# A minibinder against bacterial aspartate carbamoyltransferase

An isoleucine on a loop of bacterial aspartate carbamoyltransferase offered a hydrophobic foothold between a charged helix and a patch rich in aromatic side chains. A two-helix minibinder of 63 residues was modelled across this site. All structures and binding outcomes here were computed predictions, not measurements.

Target sequence: MLMILSAVSLYAYAVDPDTEKRLDDVAERGMHIMPFDLEETVHVFSKTQHGGVQQVIANDESDTDQIRQIRKHLLEISEAFGQGDFSYPEYIHGADMPGLAVLKAAKPGQIRIEYAELPDGAQINYFSRSPRLIEAIHQWFDAQLSDHARHAKPGHNHEHRHDHDMHPN

Starting binder: SSEMMEKIRQLQDLIKEAEEIISELNSALRSADGEEGDYLESEKSRAEALRDSLKSMLAWYGM

Predicted complex (target, then binder):
């Protein structure tokens, strides 16, 4: 046991101190960007016949600060998308994200974006009459689920599997 | 908003920094063995967890 602790100390000196400091700095700066615990939310992407529904729900319905941040964020996104501005997802995921180029090319009015509050979060409803745009929304939802699986769930397949609803007495 | 875009940019920069650190650790691991290798693998695991946490934060902003 003592020899193992000594070996760890020696390896700490063998690792470049600038590398460890850089990692600590990244962690500290990252913590100051997000004012809430993202692990305490769930993102649900439900494909529909005419588009899709994205829901963001706080795990703790009494966390009013978290719910307020969810609503503010989704409202801002819904307003941008409603104006045809998809710059946020493009900046983050790049232009190659499935469905995104088609969504950006939509003519005004071809995609209807509707924001609504939920008791413990918010949702964005995506609707189109264009089969091509509906397919693009579906592709975009699939890409979101693939890229962000730890925090995103398909809505239809997981509605009865919300862990909070399976509590014992 | 310009505040939200600034946070997105900051997260992307931090993810890039974390990935650079992972790359450097991978390089060091090519010539490491034994207890030095075990320690570097531990630091790499920490760096990867941090990168993944930052990507989750970014998903919040970019949907």
């Amino acid at each position: 046991m003592l020899m193992i602790l000594s070996a760890v100390s020696l390896y700490a000196y063998a690792v470049d101190p600038d590398t460890e400091k850089r990692l600590d700095d990244v962690a500290e700066r990252g913590m100051h960007i997000m004012p809430f615990d993202l692990e305490e939310t769930v993102h649900v992407f439900s494909k529909t016949q005419h588009g899709g529904v994205q829901q963001v729900i706080a795990n703790d319905e009494s966390d009013t600060d978290q719910i307020r941040q969810i609503r503010k964020h989704l409202l801002e996104i819904s307003e941008a998308f409603g104006q045809g501005d998809f710059s946020y997802p493009e900046y983050i995921h790049g232009a190659d994200m499935p469905g995104l180029a088609v969504l950006k090319a939509a003519k005004p009015g071809q995609i209807r974006i509707e924001y609504a509050e939920l008791p413990d979060g918010a949702q964005i409803n995506y609707f189109s009459r264009s089969p091509r745009l509906i397919e693009a929304i579906h592709q975009w939802f699939d890409a979101q689920l693939s890229d962000h699986a730890r925090h995103a769930k398909p809505g239809h397949n997981h509605e009865h599997r919300h862990d909070h609803d399976m509590h014992p007495n | 908003s310009s505040e939200m875009m600034e946070k997105i940019r900051q997260l992307q920069d931090l993810i890039k920094e974390a990935e650079e650190i992972i790359s450097e650790l991978n390089s060091a691991l090519r010539s490491a063995d034994g207890e030095e290798g075990d320690y570097l693998e531990s630091e790499k695991s920490r760096a990867e967890a941090l990168r993944d946490s930052l990507k989750s934060m970014l998903a919040w902003y970019g949907m």

The binder's first helix ran from target Y88, past that isoleucine, I33, to R22. Its second helix returned from target L23 toward H43 and H73. Each set of swaps was made on the working design, the best binder up to that point.

## S53E

Binder S53, in the second helix, had no stable partner. Predicted binding after S53E was about the same, and the swap was set aside. The glutamate formed a salt bridge with target R150 but lay near E39, so attraction and repulsion may have cancelled.

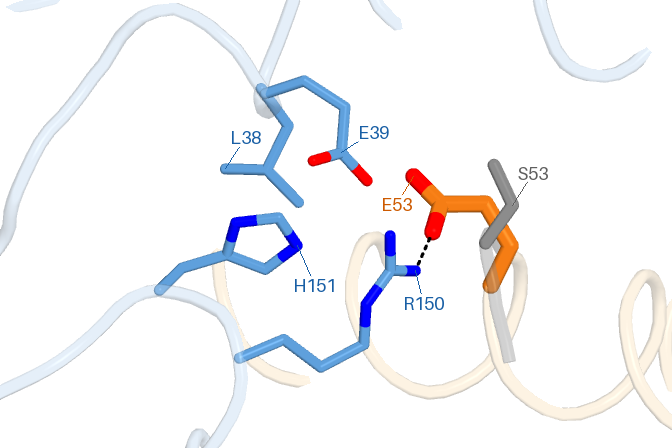
S53E beside target E39, R150 and H151, with the old side chain gray, the new one orange and target residues blue. Dashes in these pictures mark polar contacts in a single prediction; the discussion ignores those that don't recur across predictions.

## R9K, S27A and E36A

Binder R9 grazed target Y91, while binder S27 and E36 made no lasting contact. The swaps were roughly neutral for modelled binding and were not kept. K9 still only brushed Y91 and neither alanine engaged the target, suggesting peripheral positions.

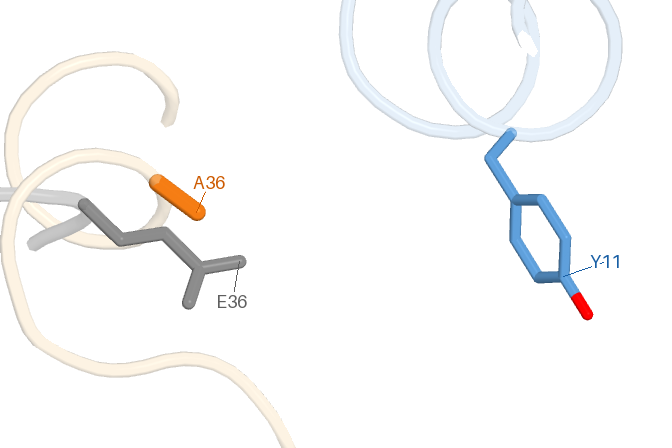
E36A near target Y11.

## L14I, I21M and L50Y

In the first helix, L14 lay against target V26, R29 and I33, and I21 against R22 and L23. In the second, L50 covered target L23, V26 and A27. Once the swaps were introduced, the predicted interaction weakened greatly. The binder could not be placed reliably, so poor fit of the reshaped side chains remained a conjecture.

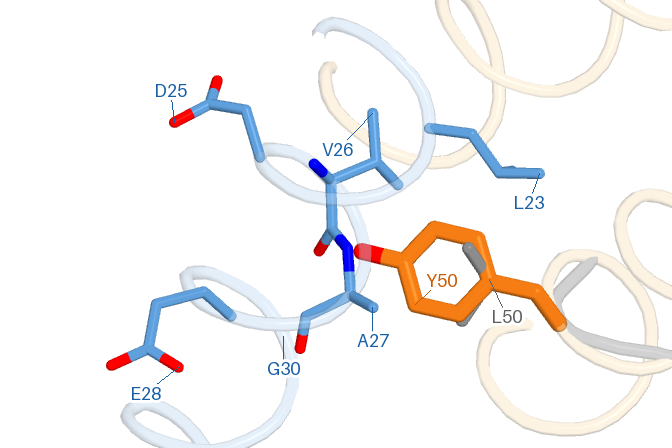
L50Y, overlaid on the earlier design's pose, beside target L23, V26 and A27.

## E24Q, L50F and M63L

Binder E24 paired with target R22, and L50 covered the patch around target V26. The terminal M63 touched target Q54 and I77, with a backbone hydrogen bond to Q144. Computed binding after these swaps was weaker, again without a trustworthy placement. A ring at position 50 may have been too bulky, although the lost charge or methionine could also have mattered.

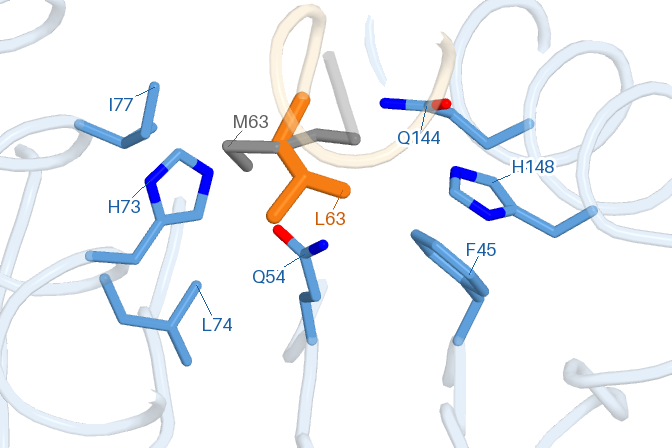
M63L among target Q54, I77 and Q144.

## A59S

Binder A59, late in the second helix, skimmed target H148. A59S was essentially neutral for predicted binding and was left out. Serine made only glancing contact with target I92, H93 and H148, probably too little to matter.

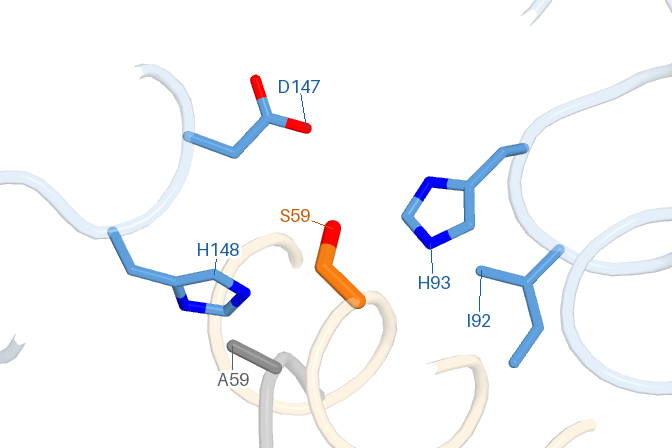
A59S near target I92, H93 and H148.

## E43Y, D52E and L58F

Along the second helix, E43 sat near the like-charged target E20, D52 had no regular partner, and L58 met target I92. With the swaps in place, the modelled interaction persisted about unaltered, and none was kept. F58 still met I92. Y43 hydrogen-bonded to E20 while binder Y39 lost its own bond there, perhaps an even trade.

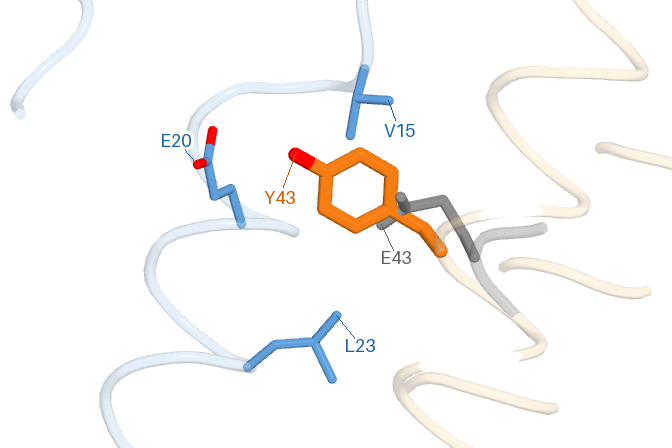
E43Y beside target V15, E20 and L23.

## E36D and A59T

Binder E36 was unengaged, and A59 lay at the edge of target H148. Expected binding after the pair was much the same, so the working design stood. D36 brushed target A12, and T59 settled against target H93 and H148. Binder L40 left target V15, possibly offsetting that gain.

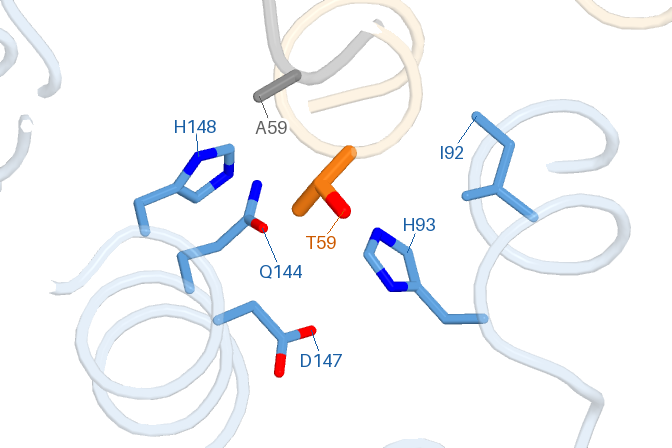
A59T near target H93, Q144 and H148.

## A59S, W60F and Y61L

Next to the lightly engaged A59, binder W60 rested on target L38 and H43, with a backbone hydrogen bond to H73. Binder Y61 also touched H73. The swaps were favorable for predicted binding, and this became the working design.

F60 kept the tryptophan's contacts and added target F45, H148 and H151. L61 lay on target M34 and P35, and S59 on H148. The smaller hydrophobic side chains may have seated better. A59S alone had been neutral, which pointed toward the other two swaps without separating them.

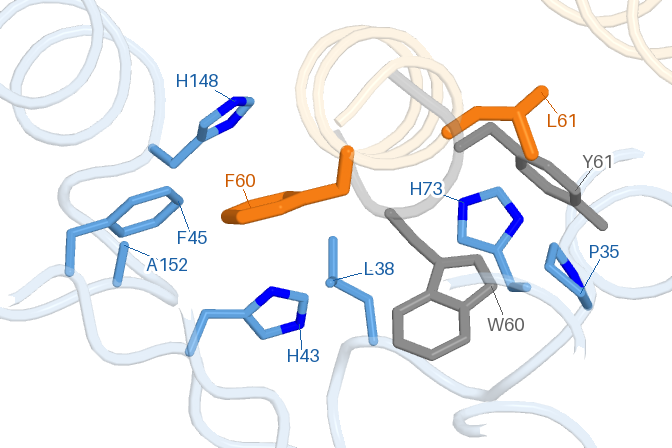
W60F and Y61L among target P35, L38, H43, F45, H73 and H148.

## K7M, E17K and F60G

Binder K7 leaned on target I33, E17 touched target V26 and formed a salt bridge with R29, and F60 filled the pocket around target H43. Once the swaps were made, the computed interaction weakened sharply and the binder shifted. M7 added target P35, but K17 faced the positive R29 and G60 left the pocket nearly empty. Repulsion and lost packing were both plausible causes.

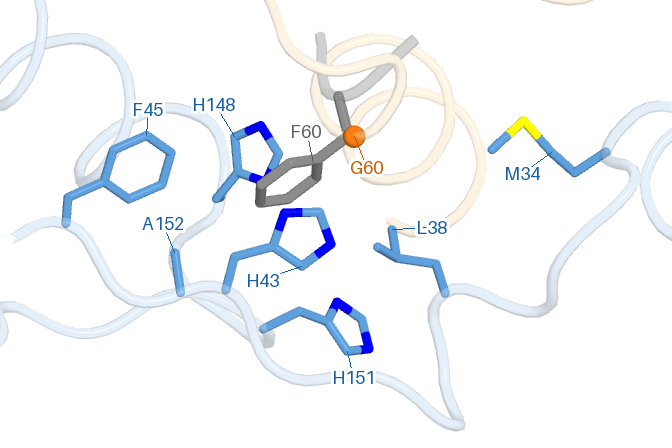
F60G among target L38, H43, F45 and H148.

## F60Y and G62W

Binder F60 occupied its pocket, while G62 lightly touched target I77, F81, Y88, P89 and I92. Modelled binding after these swaps was weaker. Y60 hydrogen-bonded to the backbone of target H151 and A152 but lost F45 and H73. W62 pressed into the surface around target Y88, and binder M4 lost H73. The added bulk may have displaced better contacts.

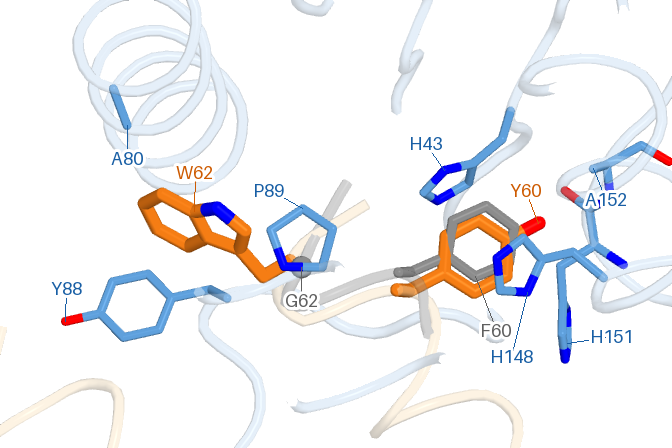
F60Y and G62W with target H43, Y88, P89, H151 and A152.

## E17G, E43P and A47K

Binder E17, E43 and A47 met target R29, E20 and L23, respectively. The swaps were strongly unfavorable for predicted binding. G17 lost contact, P43 only grazed target A14, and K47 stayed on L23 while binder I21 left it. Besides the missing salt bridge, glycine and proline probably destabilized the helices.

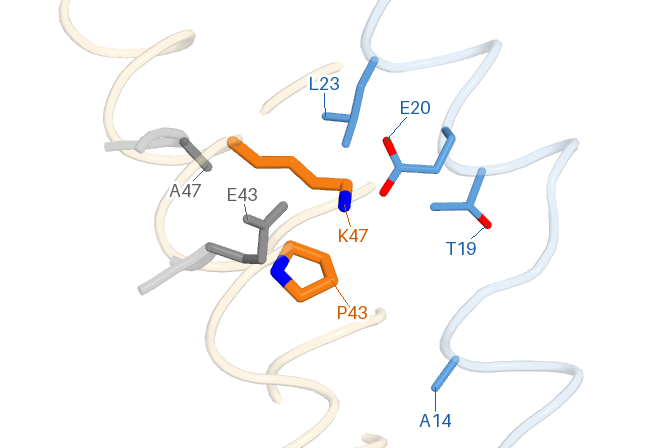
E43P and A47K near target A14, E20 and L23.

## Q10M

Binder Q10, in the first helix, rested against target I33. Once Q10M was introduced, the predicted interaction strengthened, and the swap joined the working design. Methionine touched the same isoleucine, presumably suiting its nonpolar surface better than an amide had. Elsewhere, binder S1 gained a hydrogen bond to target E76, and F60 lost its backbone bond to target H73.

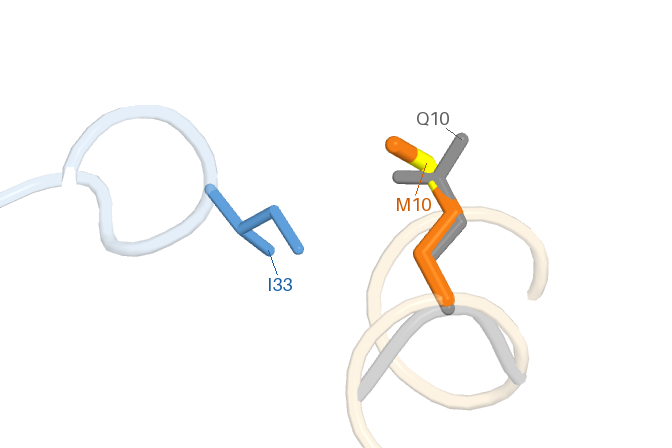
Q10M against target I33.

## K7R and S53E

Binder K7 lay on target I33, and S53 still lacked a partner. Computed binding after the pair was stronger, and both were carried forward. R7 kept I33, hydrogen-bonded to its backbone and reached target P35. E53, though near target E39, paired with R150 and bonded to H151, while binder S56 gained a bond to target H148. S53E had been neutral earlier, so the benefit may have come from arginine or from the glutamate's changed surroundings.

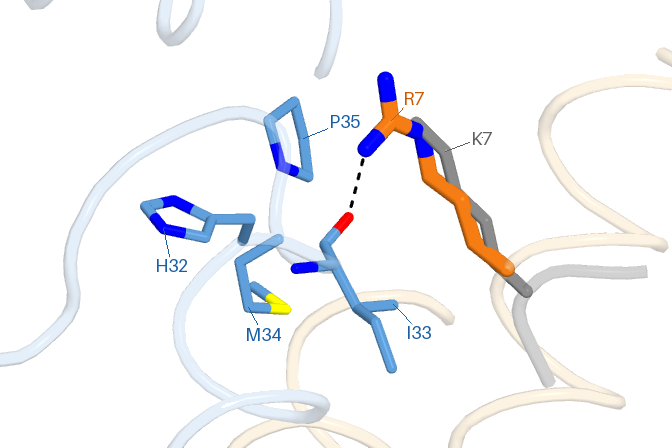
K7R beside target H32, I33, M34 and P35.

## E17M and E53M

Binder E17 and E53 formed salt bridges with target R29 and R150, each also lying near an acidic target residue. Replacing both was unfavorable for modelled binding. M17 lay on target V26 and M53 on target E39 and H151, but relief from repulsion apparently did not repay the lost bridges.

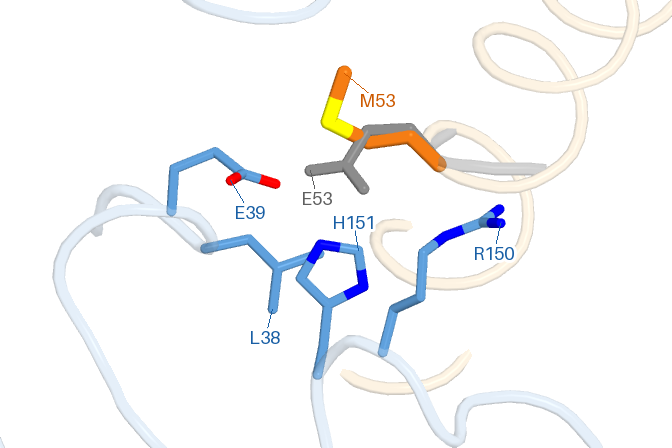
E53M near target E39, R150 and H151.

## I8M, E43L and S56D

Binder I8 nestled among target Y88, Y91 and I92, E43 adjoined target E20, and S56 bonded to target H148. With these swaps introduced, the expected interaction weakened markedly. M8 kept the same partners, L43 met target T19 and E20, and D56 added a salt bridge with target R150. These contacts did not explain the decline, although binder R7 lost target P35 and M63 lost target F45 and Q54.

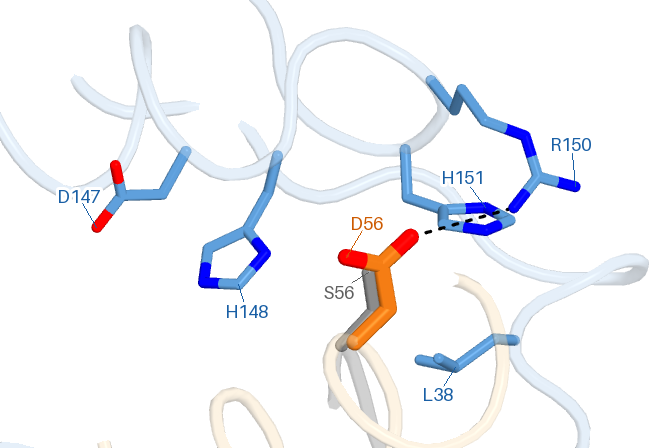
S56D among target D147, H148, R150 and H151.

## E17R and M63W

Binder E17 paired with target R29, while M63 now lay among target F45, F81, W140 and Q144. Predicted binding after the swaps was far weaker. R17 confronted R29 with a like charge, W63 lay toward target H43, V56 and I77, and binder S59 lost its hydrogen bonds to target Q144 and H148. Charge reversal, crowding or both could have been responsible.

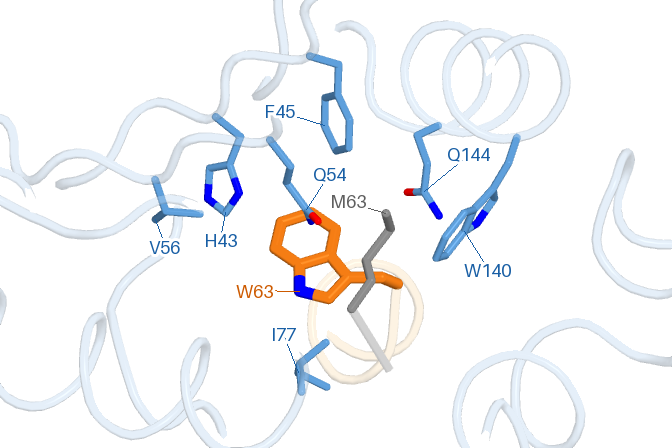
M63W among target H43, F45, V56, I77 and W140.

## E24W, E43H and M63L

Binder E24 paired with target R22, E43 touched target E20, and M63 sat in its aromatic recess. The swaps were unfavorable for computed binding. W24 merely brushed target T19, H43 lay on target T19 and E20, and L63 traded the aromatic partners for target Q54 and I77. The lost bridge and altered terminal packing were likely contributors.

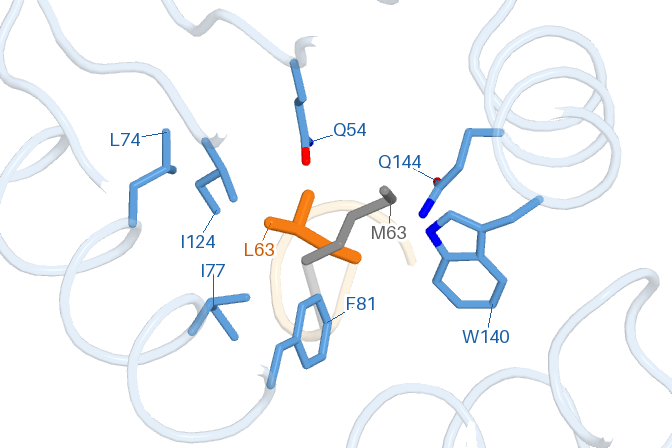
M63L with target Q54, I77, F81 and W140.

## The resulting binder

The best design combined K7R, Q10M, S53E, A59S, W60F and Y61L. Its interface was modelled with confidence, and its predicted binding was far better than that of the starting binder.

Final sequence: SSEMMERIRMLQDLIKEAEEIISELNSALRSADGEEGDYLESEKSRAEALRDELKSMLSFLGM

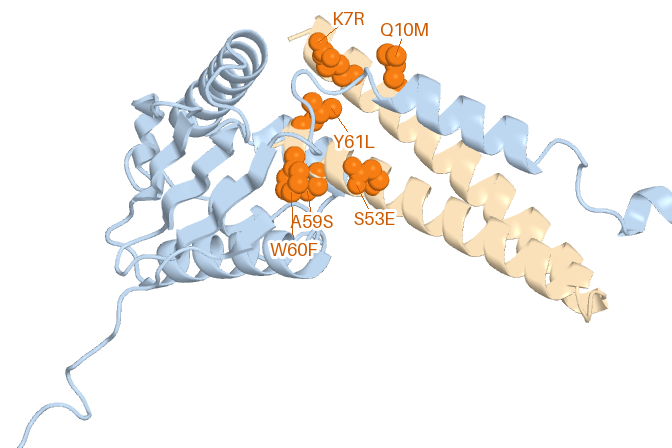
The final complex, with the target pale blue, the binder pale orange and the changed side chains as orange spheres.

At target I33, the predictions favored nonpolar cover from binder M10, L11 and L14, with R7 bonding to the loop backbone. Only Q10M was shown to help on its own. At the binder's C-terminal end they favored moderately sized hydrophobic side chains: F60 by target H43 and F45, L61 on target M34 and P35, and M63 against target F81 and W140. Small polar S56 and S59 bonded to target H148, and glutamates at 17, 24 and 53 answered target R29, R22 and R150.

The predictions disfavored designs that removed those glutamates, put a ring at 50, placed glycine or proline within the helices, or introduced aspartate at 56. The same held for replacing F60 or M63 or putting tryptophan at 62. Each of these cautions came from combined swaps, and several such designs gained new contacts while their predicted binding fell.